Side-chain requirements of a nanobody against a Lactobacillus Nudix hydrolase

A surface that mixes charged and nonpolar groups poses a double chemical problem: a binder must cover the hydrophobic side chains closely while compensating the polar groups for the water they lose. The site examined here, on a Nudix hydrolase family protein from Lactobacillus, was such a surface, formed from strands, loops and helical segments.

Target sequence: MRARVILYNNENKAVLLIHRLKNGRNYWVIPGGGAENNEAPVDTAIREINEELNIHLKLADLIHFFKCEGKEYEEFFYTEIPYITAPKISGEEKERSSSDNVYQPEWVAIKELPKINLMPPEIAAKIVTLI

Starting nanobody: EVQLLESGGGEVQPGGSLRLSCAASGFTFSDLPMHWYRQAPGKQREWVSLIFYVGNTLYASSVKGRFTISRDNAKNTLYLQMSSLRAEDTAVYYCAKLPKSLTNIGNLFYWGQGTLVTVKP

The predicted pose of the binder on its target:
């Protein structure tokens, strides 16, 4: 099970994504990750966002947005955050980063989501349709 | 100064309806998402519904199909039409928005004073 958080900034009408460059392949993912130790999805979301981005979210601020049953079960939450200038990756992802394995936080305008390789593809359409 | 003033609460029989209102001032209401939350006695705050500035809506599964969020940008007013009310809907209802400036992401919302909805057993 994986949990991810759509981190929306209303001033810029943008979401904070992780831009991946892995073995020459470019794609974007919504921040989040896999559950540990029988975590509930919302607790996974809070922990992963704190570990990856040093952003502290509260349970009450997370809204269930979408779920997806691809290769792994994924839950997508929504929350609103202020704009973060020059966001930086932290935790294990920072330690794994290299020229061939990049984790770069990046603000992307809602309108630009159809123009990038956002994974999974159905989440881009869902965000654009609803937000 | 941001102000959010809820009204429309009261006592209702099971299966009844109420319409809540939230009068907003001190910010540009039409530019941002607005939320309803509720808090039952002895429980944590629970998200109920959200309306995006473009007009699309989301609902908690416990209220979907029974509650309708709407907004009137000309009147700076947020609404929650509640129908098919149940005892478990008894709570203080709050409207909410994000703060203008954030120094601690964990405390993002401005809250109103709340309006009590009581569904008789």
């Amino acid at each position: 099970m994986r949990a991810r958080v759509i981190l929306y900034n209303n001033e810029n009408k943008a979401v904070l994504l992780i831009h991946r460059l892995k073995n020459g392949r470019n794609y974007w993912v919504i921040p989040g990750g896999g559950a540990e130790n029988n975590e509930a999805p919302v607790d996974t979301a809070i922990r992963e966002i704190n570990e990856e981005l040093n952003i502290h979210l509260k349970l009450a601020d997370l809204i269930h947005f979408f779920k997806c049953e691809g290769k792994e079960y994924e839950e997508f939450f929504y929350t609103e955050i202020p704009y973060i200038t020059a966001p930086k990756i932290s935790g294990e992802e920072k330690e794994r980063s290299s020229s061939d394995n990049v984790y770069q936080p990046e603000w992307v305008a809602i309108k630009e989501l159809p123009k990038i390789n956002l994974m999974p593809p159905e989440i881009a359409a869902k965000i654009v349709t609803l937000i | 100064e941001v102000q959010l003033l809820e009204s429309g609460g009261g006592e209702v029989q099971p299966g009844g309806s109420l319409r809540l209102s939230c009068a907003a001032s001190g910010f540009t209401f039409s530019d941002l998402p607005m939320h309803w939350y509720r808090q039952a006695p002895g429980k944590q705050r629970e998200w109920v519904s959200l309306i995006f500035y473009v007009g699309n809506t989301l609902y908690a599964s416990s209220v979907k199909g029974r509650f309708t969020i709407s907004r009137d940008n000309a009147k700076n007013t947020l609404y929650l039409q509640m129908s098919s009310l149940r005892a478990e809907d008894t709570a203080v209802y709050y409207c909410a928005k994000l703060p203008k400036s954030l120094t601690n992401i964990g405390n993002l919302f401005y809250w109103g004073q709340g309006t009590l909805v009581t569904v008789k057993p």

All structures were computed, and every effect on binding was estimated from those models rather than measured. Residues are numbered sequentially along each chain, not by an antibody scheme, and belong to the nanobody unless assigned to the target.

In the starting model, CDR1 met target N10 and E80, while CDR2 lay against target K13, F65, Y78 and the C-terminus. CDR3 reached target K58, D61 and P82, and framework residues Y37 and W47 contacted target A60 and I63, respectively. Each trial applied one or more swaps to the parent, the best design up to that point, and was compared with it.

Trial 1. D31N/L50T/L58R caused a large predicted loss of affinity. In the parent, the D31 backbone hydrogen-bonded to target N10, and L50 and L58 rested on target Y78 and F65, respectively. The variant could not be placed reliably. Setting polar side chains against those rings plausibly spoiled hydrophobic packing, although no swap was tested alone.

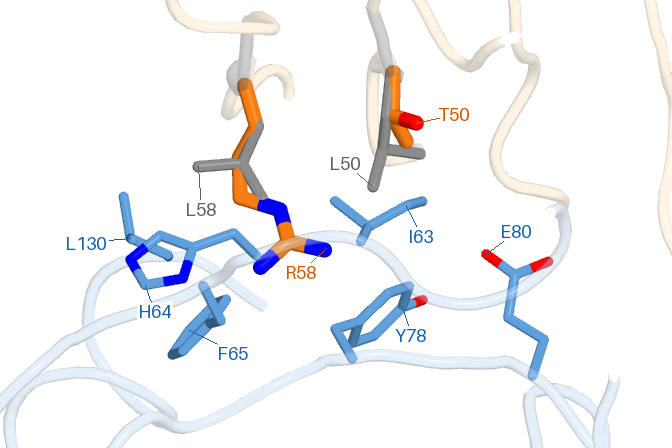
L58R and L50T are overlaid on the parent's pose near target I63, F65 and Y78, with old side chains gray, new ones orange and target residues blue. Each close-up shows one of several predicted models, with close polar atoms joined by dashes; the description keeps to bonds found in a majority of the models.

Trial 2. With F109R, predicted affinity rose, and the variant became the parent. The CDR3 phenylalanine had lain against target D61, whereas arginine formed salt bridges with both target D61 and E80. Nearby, N107 gained packing against target K58. A cation evidently suited this acidic patch better than a neutral ring.

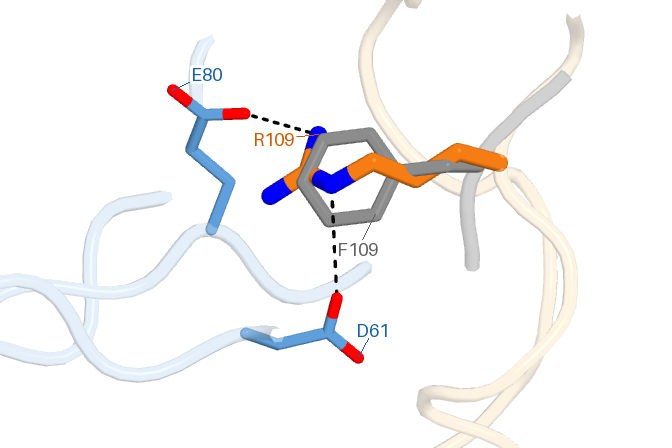
F109R is shown with target D61 and E80.

Trial 3. L32H/V54S/K100S gave a predicted gain, and all three swaps were carried forward. Two glancing contacts became hydrogen bonds, from H32 in CDR1 to target N10 and from S54 in CDR2 to the backbone of target L130. Position 100 in CDR3 remained marginal, brushing target E11 instead of P82. F52 also reached target F65, while N107 lost its packing against target K58. The new hydrogen bonds offered a reasonable explanation, but individual contributions were unresolved.

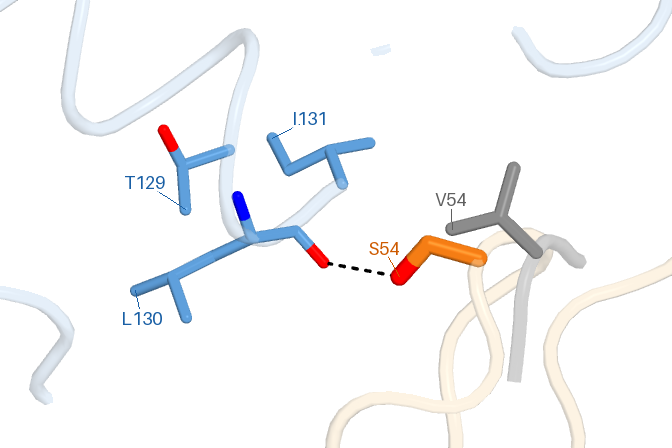
V54S appears beside target T129, L130 and I131.

Trial 4. Predicted affinity fell sharply with L50D/S54Y/S100D, and no dependable binding orientation emerged. Aspartate at position 50 put a charge where leucine had covered target Y78, and a bulky tyrosine replaced the serine bonded to the target L130 backbone. D100 may also have been repelled by target E11. Any of these could have contributed.

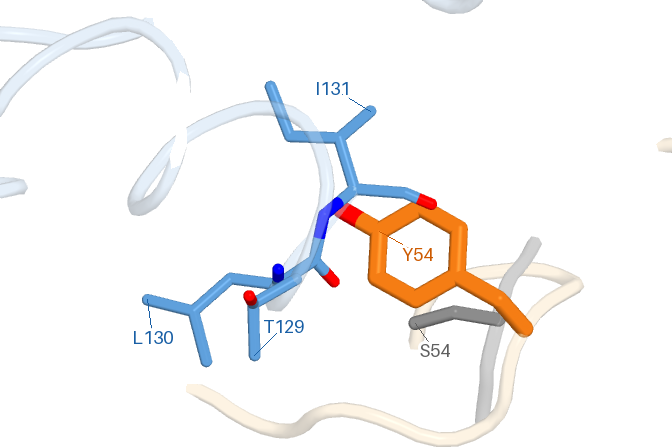
S54Y is superimposed on the parent's pose beside target T129, L130 and I131.

Trial 5. F52Y was computed to be strongly unfavorable. In the parent, this CDR2 ring sat among target F65, Y78, L130 and I131. Adding a single hydroxyl left the complex without a reliable model, suggesting that the hydrophobic cluster lacked either room or a hydrogen-bonding partner for it.

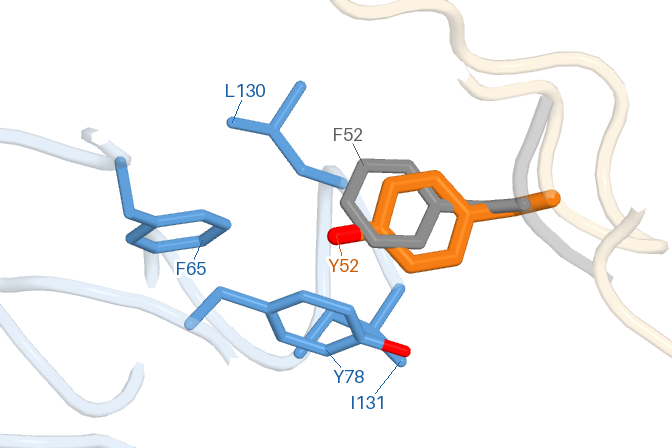
F52Y is laid onto the parent's pose among target F65, Y78, L130 and I131.

Trial 6. I105P increased predicted affinity and was retained. Neither the parent's isoleucine nor the proline held a persistent target contact, so direct interactions did not explain the gain. Elsewhere, Y37 acquired a hydrogen bond to target D61, and S100 settled against target N10 while bonding through its backbone to target N9. Proline restricts backbone rotation and may have favored a better-fitting CDR3 conformation.

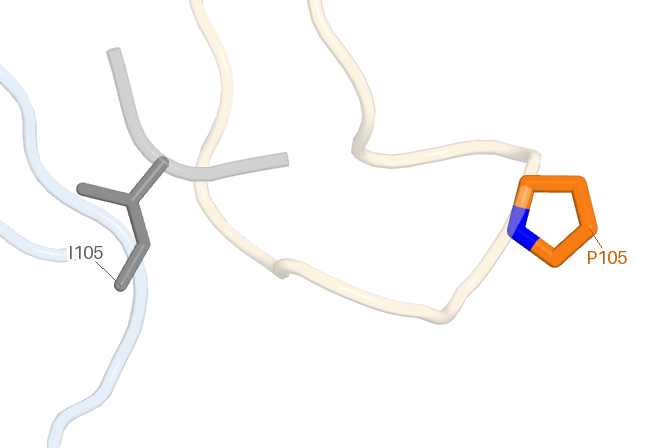
I105P is shown with the earlier binder laid onto the new pose and no target residue near enough to draw.

Trial 7. The H35F/S100T/L102Y variant was expected to be a much weaker binder, and its placement was uncertain. Phenylalanine could not reproduce the hydrogen bond from H35 in CDR1 to target E80. The other swaps enlarged S100, which fitted against target N9, N10, E11 and Y83, and L102, which lay on target P82. Both the missing bond and crowding were possible causes.

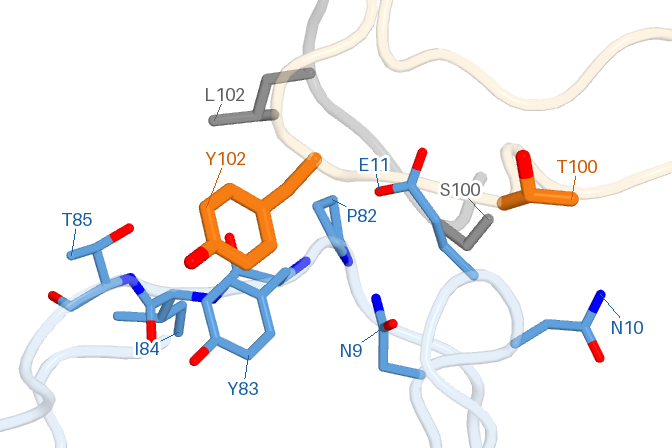
S100T and L102Y are overlaid on the parent's pose near target N9 to E11 and P82 to T85.

Trial 8. A large predicted loss followed D31S/P33S/F52Y, for which no convincing complex was obtained. The parent's D31 backbone had bonded to target N10, and P33 had rested against target N10 and E80. Because F52Y had been damaging alone, it may have sufficed here, leaving the effect of the serines unknown.

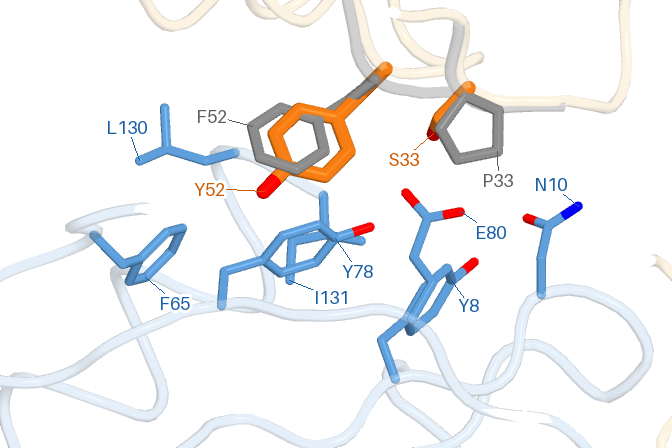
F52Y and P33S are placed on the parent's pose with target N10, F65, Y78, E80 and L130.

Trial 9. With Y53F/N107L/R109K, predicted affinity decreased greatly. F53 kept the contact with target K13 and added target I131, while K109 preserved a salt bridge to target D61. L107, however, exchanged a hydrogen bond to target E11 for packing against target P82. S100 and N104 also lost hold of target E11, and F52 left target F65. The thinning of CDR3's polar contacts may have outweighed the added packing.

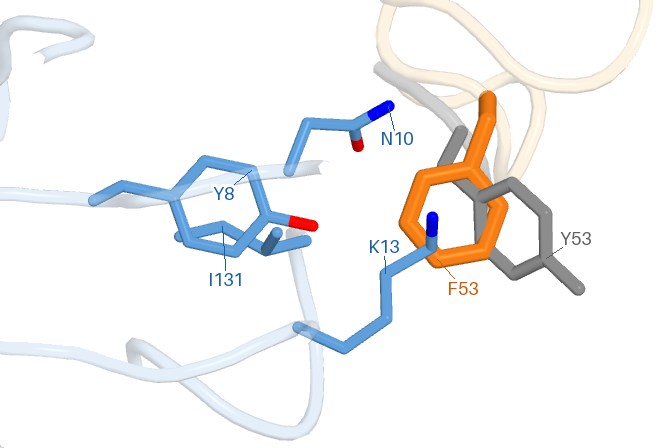
Y53F is shown with target Y8, N10, K13 and I131.

Trial 10. Y53E/L98R/P99R was computed to be favorable and became the parent. Where tyrosine had simply leaned on target K13, E53 in CDR2 formed a salt bridge, as well as packing and a hydrogen bond with target Y8. In CDR3, R98 kept leucine's contact with target E80, extended over target I81 and P82, hydrogen-bonded to target N10 and paired with target E11. R99 only grazed target P82. Better charge complementarity was a plausible cause, but the nanobody also shifted: P33 and L102 gained contacts, while S54 lost its bond to target L130 and F52 parted from target F65.

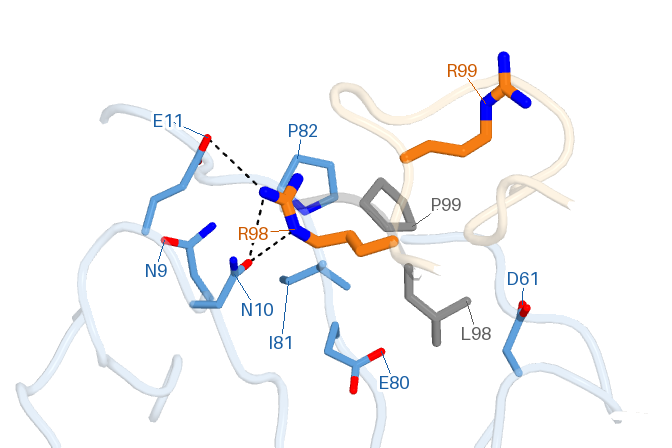
L98R and P99R appear with target N10, E11, E80, I81 and P82.

Trial 11. Predicted affinity fell steeply with F52L/R98F/R99K. L52 still touched target Y78 and L130 but no longer reached target I131. F98 retained arginine's packing without its polar bonds to target N10 and E11, and K99 made no lasting contact. The backbone bond between G106 and target H56 also disappeared. Poorer filling of the hydrophobic cluster was one possible cause among these changes.

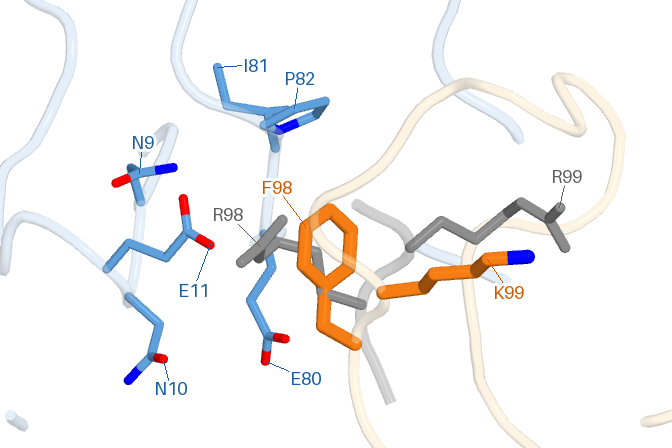
R98F and R99K are drawn near target N10, E11, E80, I81 and P82.

Trial 12. E53D/G106P/L108R produced a large predicted loss, with a shift in orientation. The shorter D53 kept the salt bridge to target K13 but lost target Y8. In CDR3, P106 gave up glycine's backbone bond to target H56, consistent with proline's rigidity and lack of an amide hydrogen. R108 found no stable partner where leucine had covered target D61 and I81. Each swap thus removed an interaction, and none could be singled out.

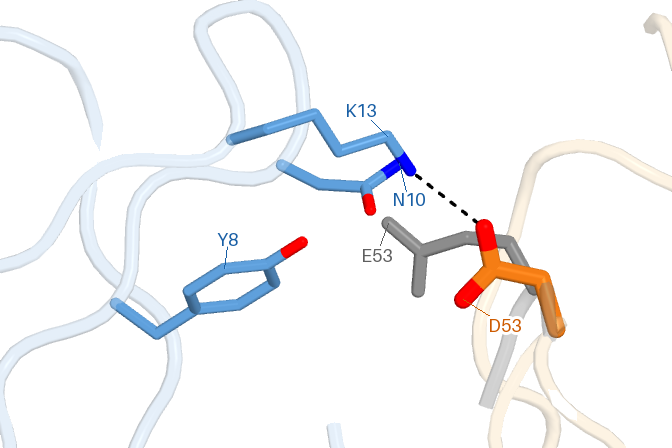
E53D is shown beside target Y8, N10 and K13.

Trial 13. E53K/R98L/R109K was expected to yield a far weaker binder. K53 placed a positive charge beside target K13, presumably turning attraction into repulsion, and L98 lacked the bonds to target N10 and E11. K109 merely skimmed target D61, whereas arginine had engaged the target's D61 backbone, T79 and E80. Lysine's single ammonium group may have been unable to span the partners of the broader guanidinium.

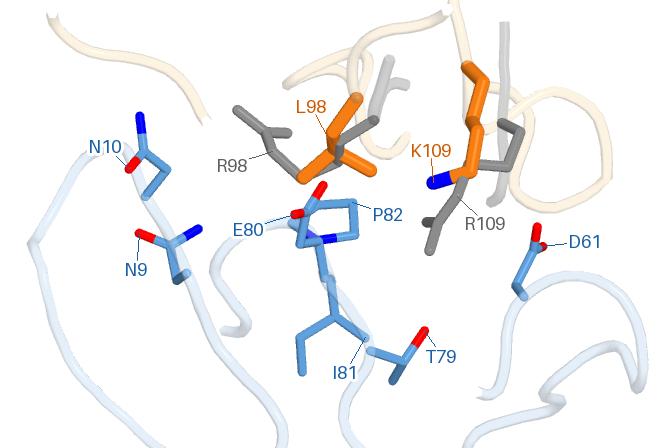
R98L and R109K appear with target N10, D61, T79, E80 and I81.

Trial 14. F52E/S101D/G106A greatly decreased predicted affinity and left the binding geometry unresolved. S101 had scarcely met target P82, and G106 had bonded to the target H56 backbone. The likeliest difficulty was a carboxylate replacing F52 among target Y78, L130 and I131, where shedding water would be costly, although the CDR3 swaps may have added to it.

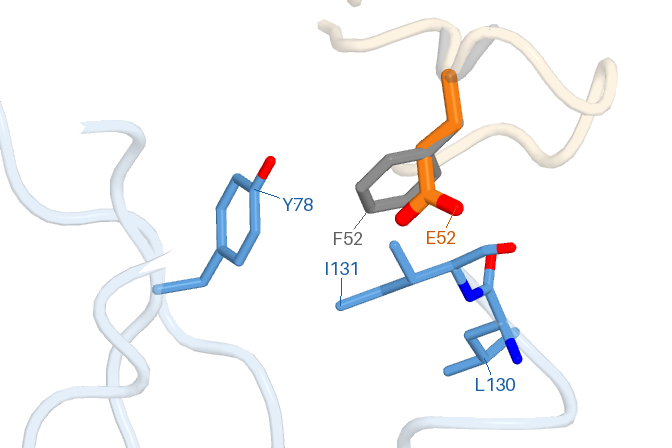
F52E is overlaid on the parent's pose among target Y78, L130 and I131.

Trial 15. R98L left predicted affinity essentially unchanged, and the parent was kept. Leucine maintained the packing against target E80, I81 and P82 but lost the hydrogen bond to target N10 and the salt bridge to target E11. Either those bonds contributed little net energy, or a new bond from the G106 backbone to target K58 compensated. By inference, the gain in trial 10 and the loss in trial 13 arose mainly from the other swaps.

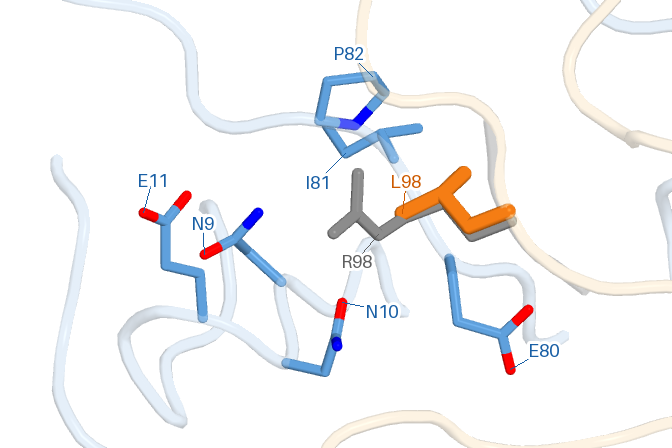
R98L is drawn with target N10, E11, E80, I81 and P82.

Trial 16. F52L alone brought a large predicted loss, with no trustworthy model of the complex. Leucine is hydrophobic but smaller than phenylalanine and lacks its flat face, so target Y78, L130 and I131 appeared to select for shape as well as nonpolar character. This swap could have accounted for much of the loss in trial 11.

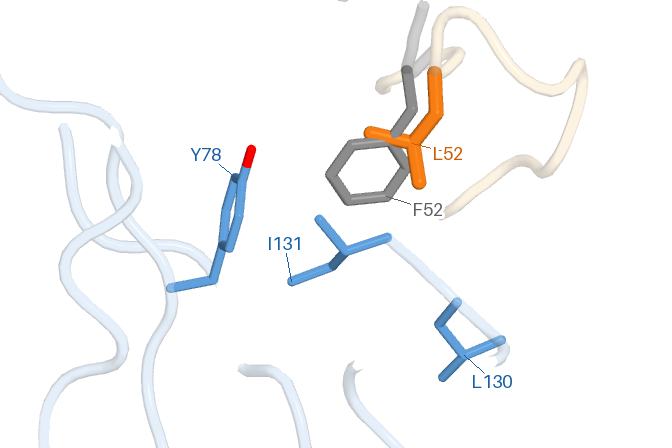
F52L is shown among target Y78, L130 and I131.

Trial 17. P33K/L50W/L102A was computed to be highly unfavorable, and the variant could not be positioned with confidence. All three swaps altered packing residues: P33 had met target Y8, N10 and E80, L50 target Y78, and L102 target P82 and I84. Lysine and tryptophan may have overfilled their sites, while alanine probably left a gap.

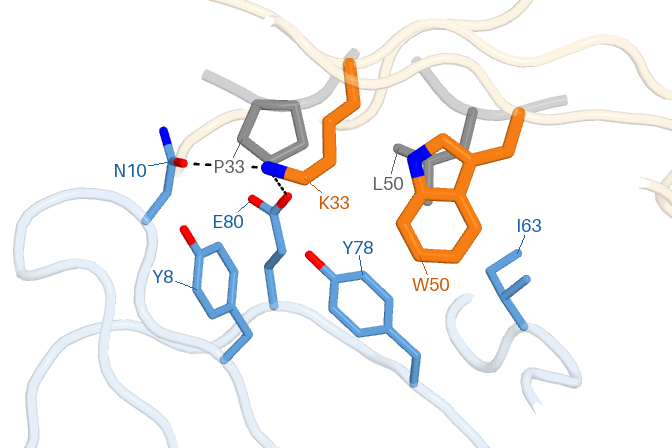
P33K and L50W appear near target Y8, N10, I63, Y78 and E80.

Trial 18. With E53F, predicted affinity fell substantially. The ring lay against target K13 and I131, but glutamate's salt bridge to target K13 and hydrogen bond to target Y8 were gone. P33, Y37 and R98 also lost contacts, although S54 and R109 each gained one. Nonpolar packing seemed a poor substitute for a carboxylate able to reach both partners.

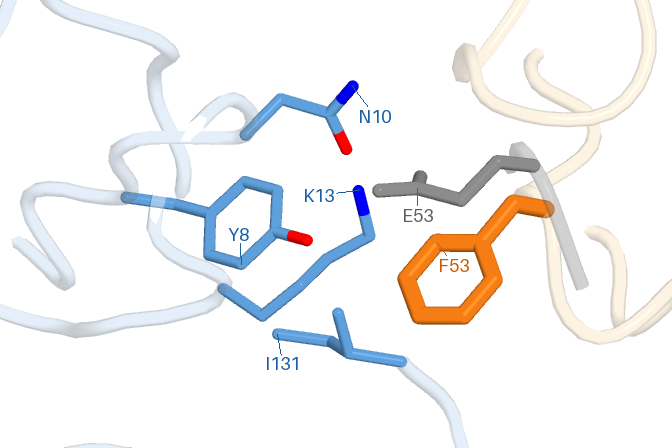
E53F is drawn beside target Y8, N10, K13 and I131.

The best design overall came from trial 10 and differed from the start by L32H/Y53E/V54S/L98R/P99R/K100S/I105P/F109R. It was expected to be a much stronger binder than the starting nanobody, and its interface was modelled with confidence.

Final nanobody: EVQLLESGGGEVQPGGSLRLSCAASGFTFSDHPMHWYRQAPGKQREWVSLIFESGNTLYASSVKGRFTISRDNAKNTLYLQMSSLRAEDTAVYYCAKRRSSLTNPGNLRYWGQGTLVTVKP

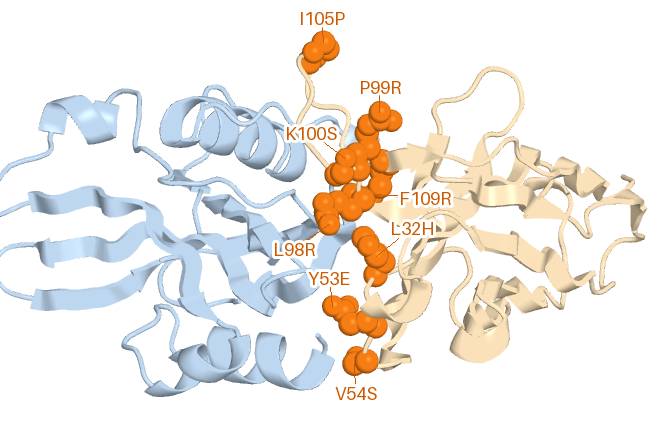
The whole final complex is shown with the target pale blue, the nanobody pale orange and the side chains that differ from the start as orange spheres.

Taken together, the predictions favored a closely fitted hydrophobic center flanked by complementary charges. The clearest preferences, each supported by single swaps, were phenylalanine at position 52 against target Y78, L130 and I131, glutamate at 53 for target K13 and Y8, and arginine at 109 for target D61 and E80. Proline at 105 helped without a steady contact, and position 98 accepted either arginine or leucine over target E80, I81 and P82.

Evidence from combined swaps was less specific, but supported leucines at 50, 58, 102 and 108, proline at 33, histidines at 32 and 35 for hydrogen bonding, and glycine at 106. The predictions argued against even conservative replacement of F52 and against phenylalanine in place of E53. More tentatively, they disfavored polar or oversized residues facing the target's aromatic patch, a positive charge beside target K13, and lysine in place of R109.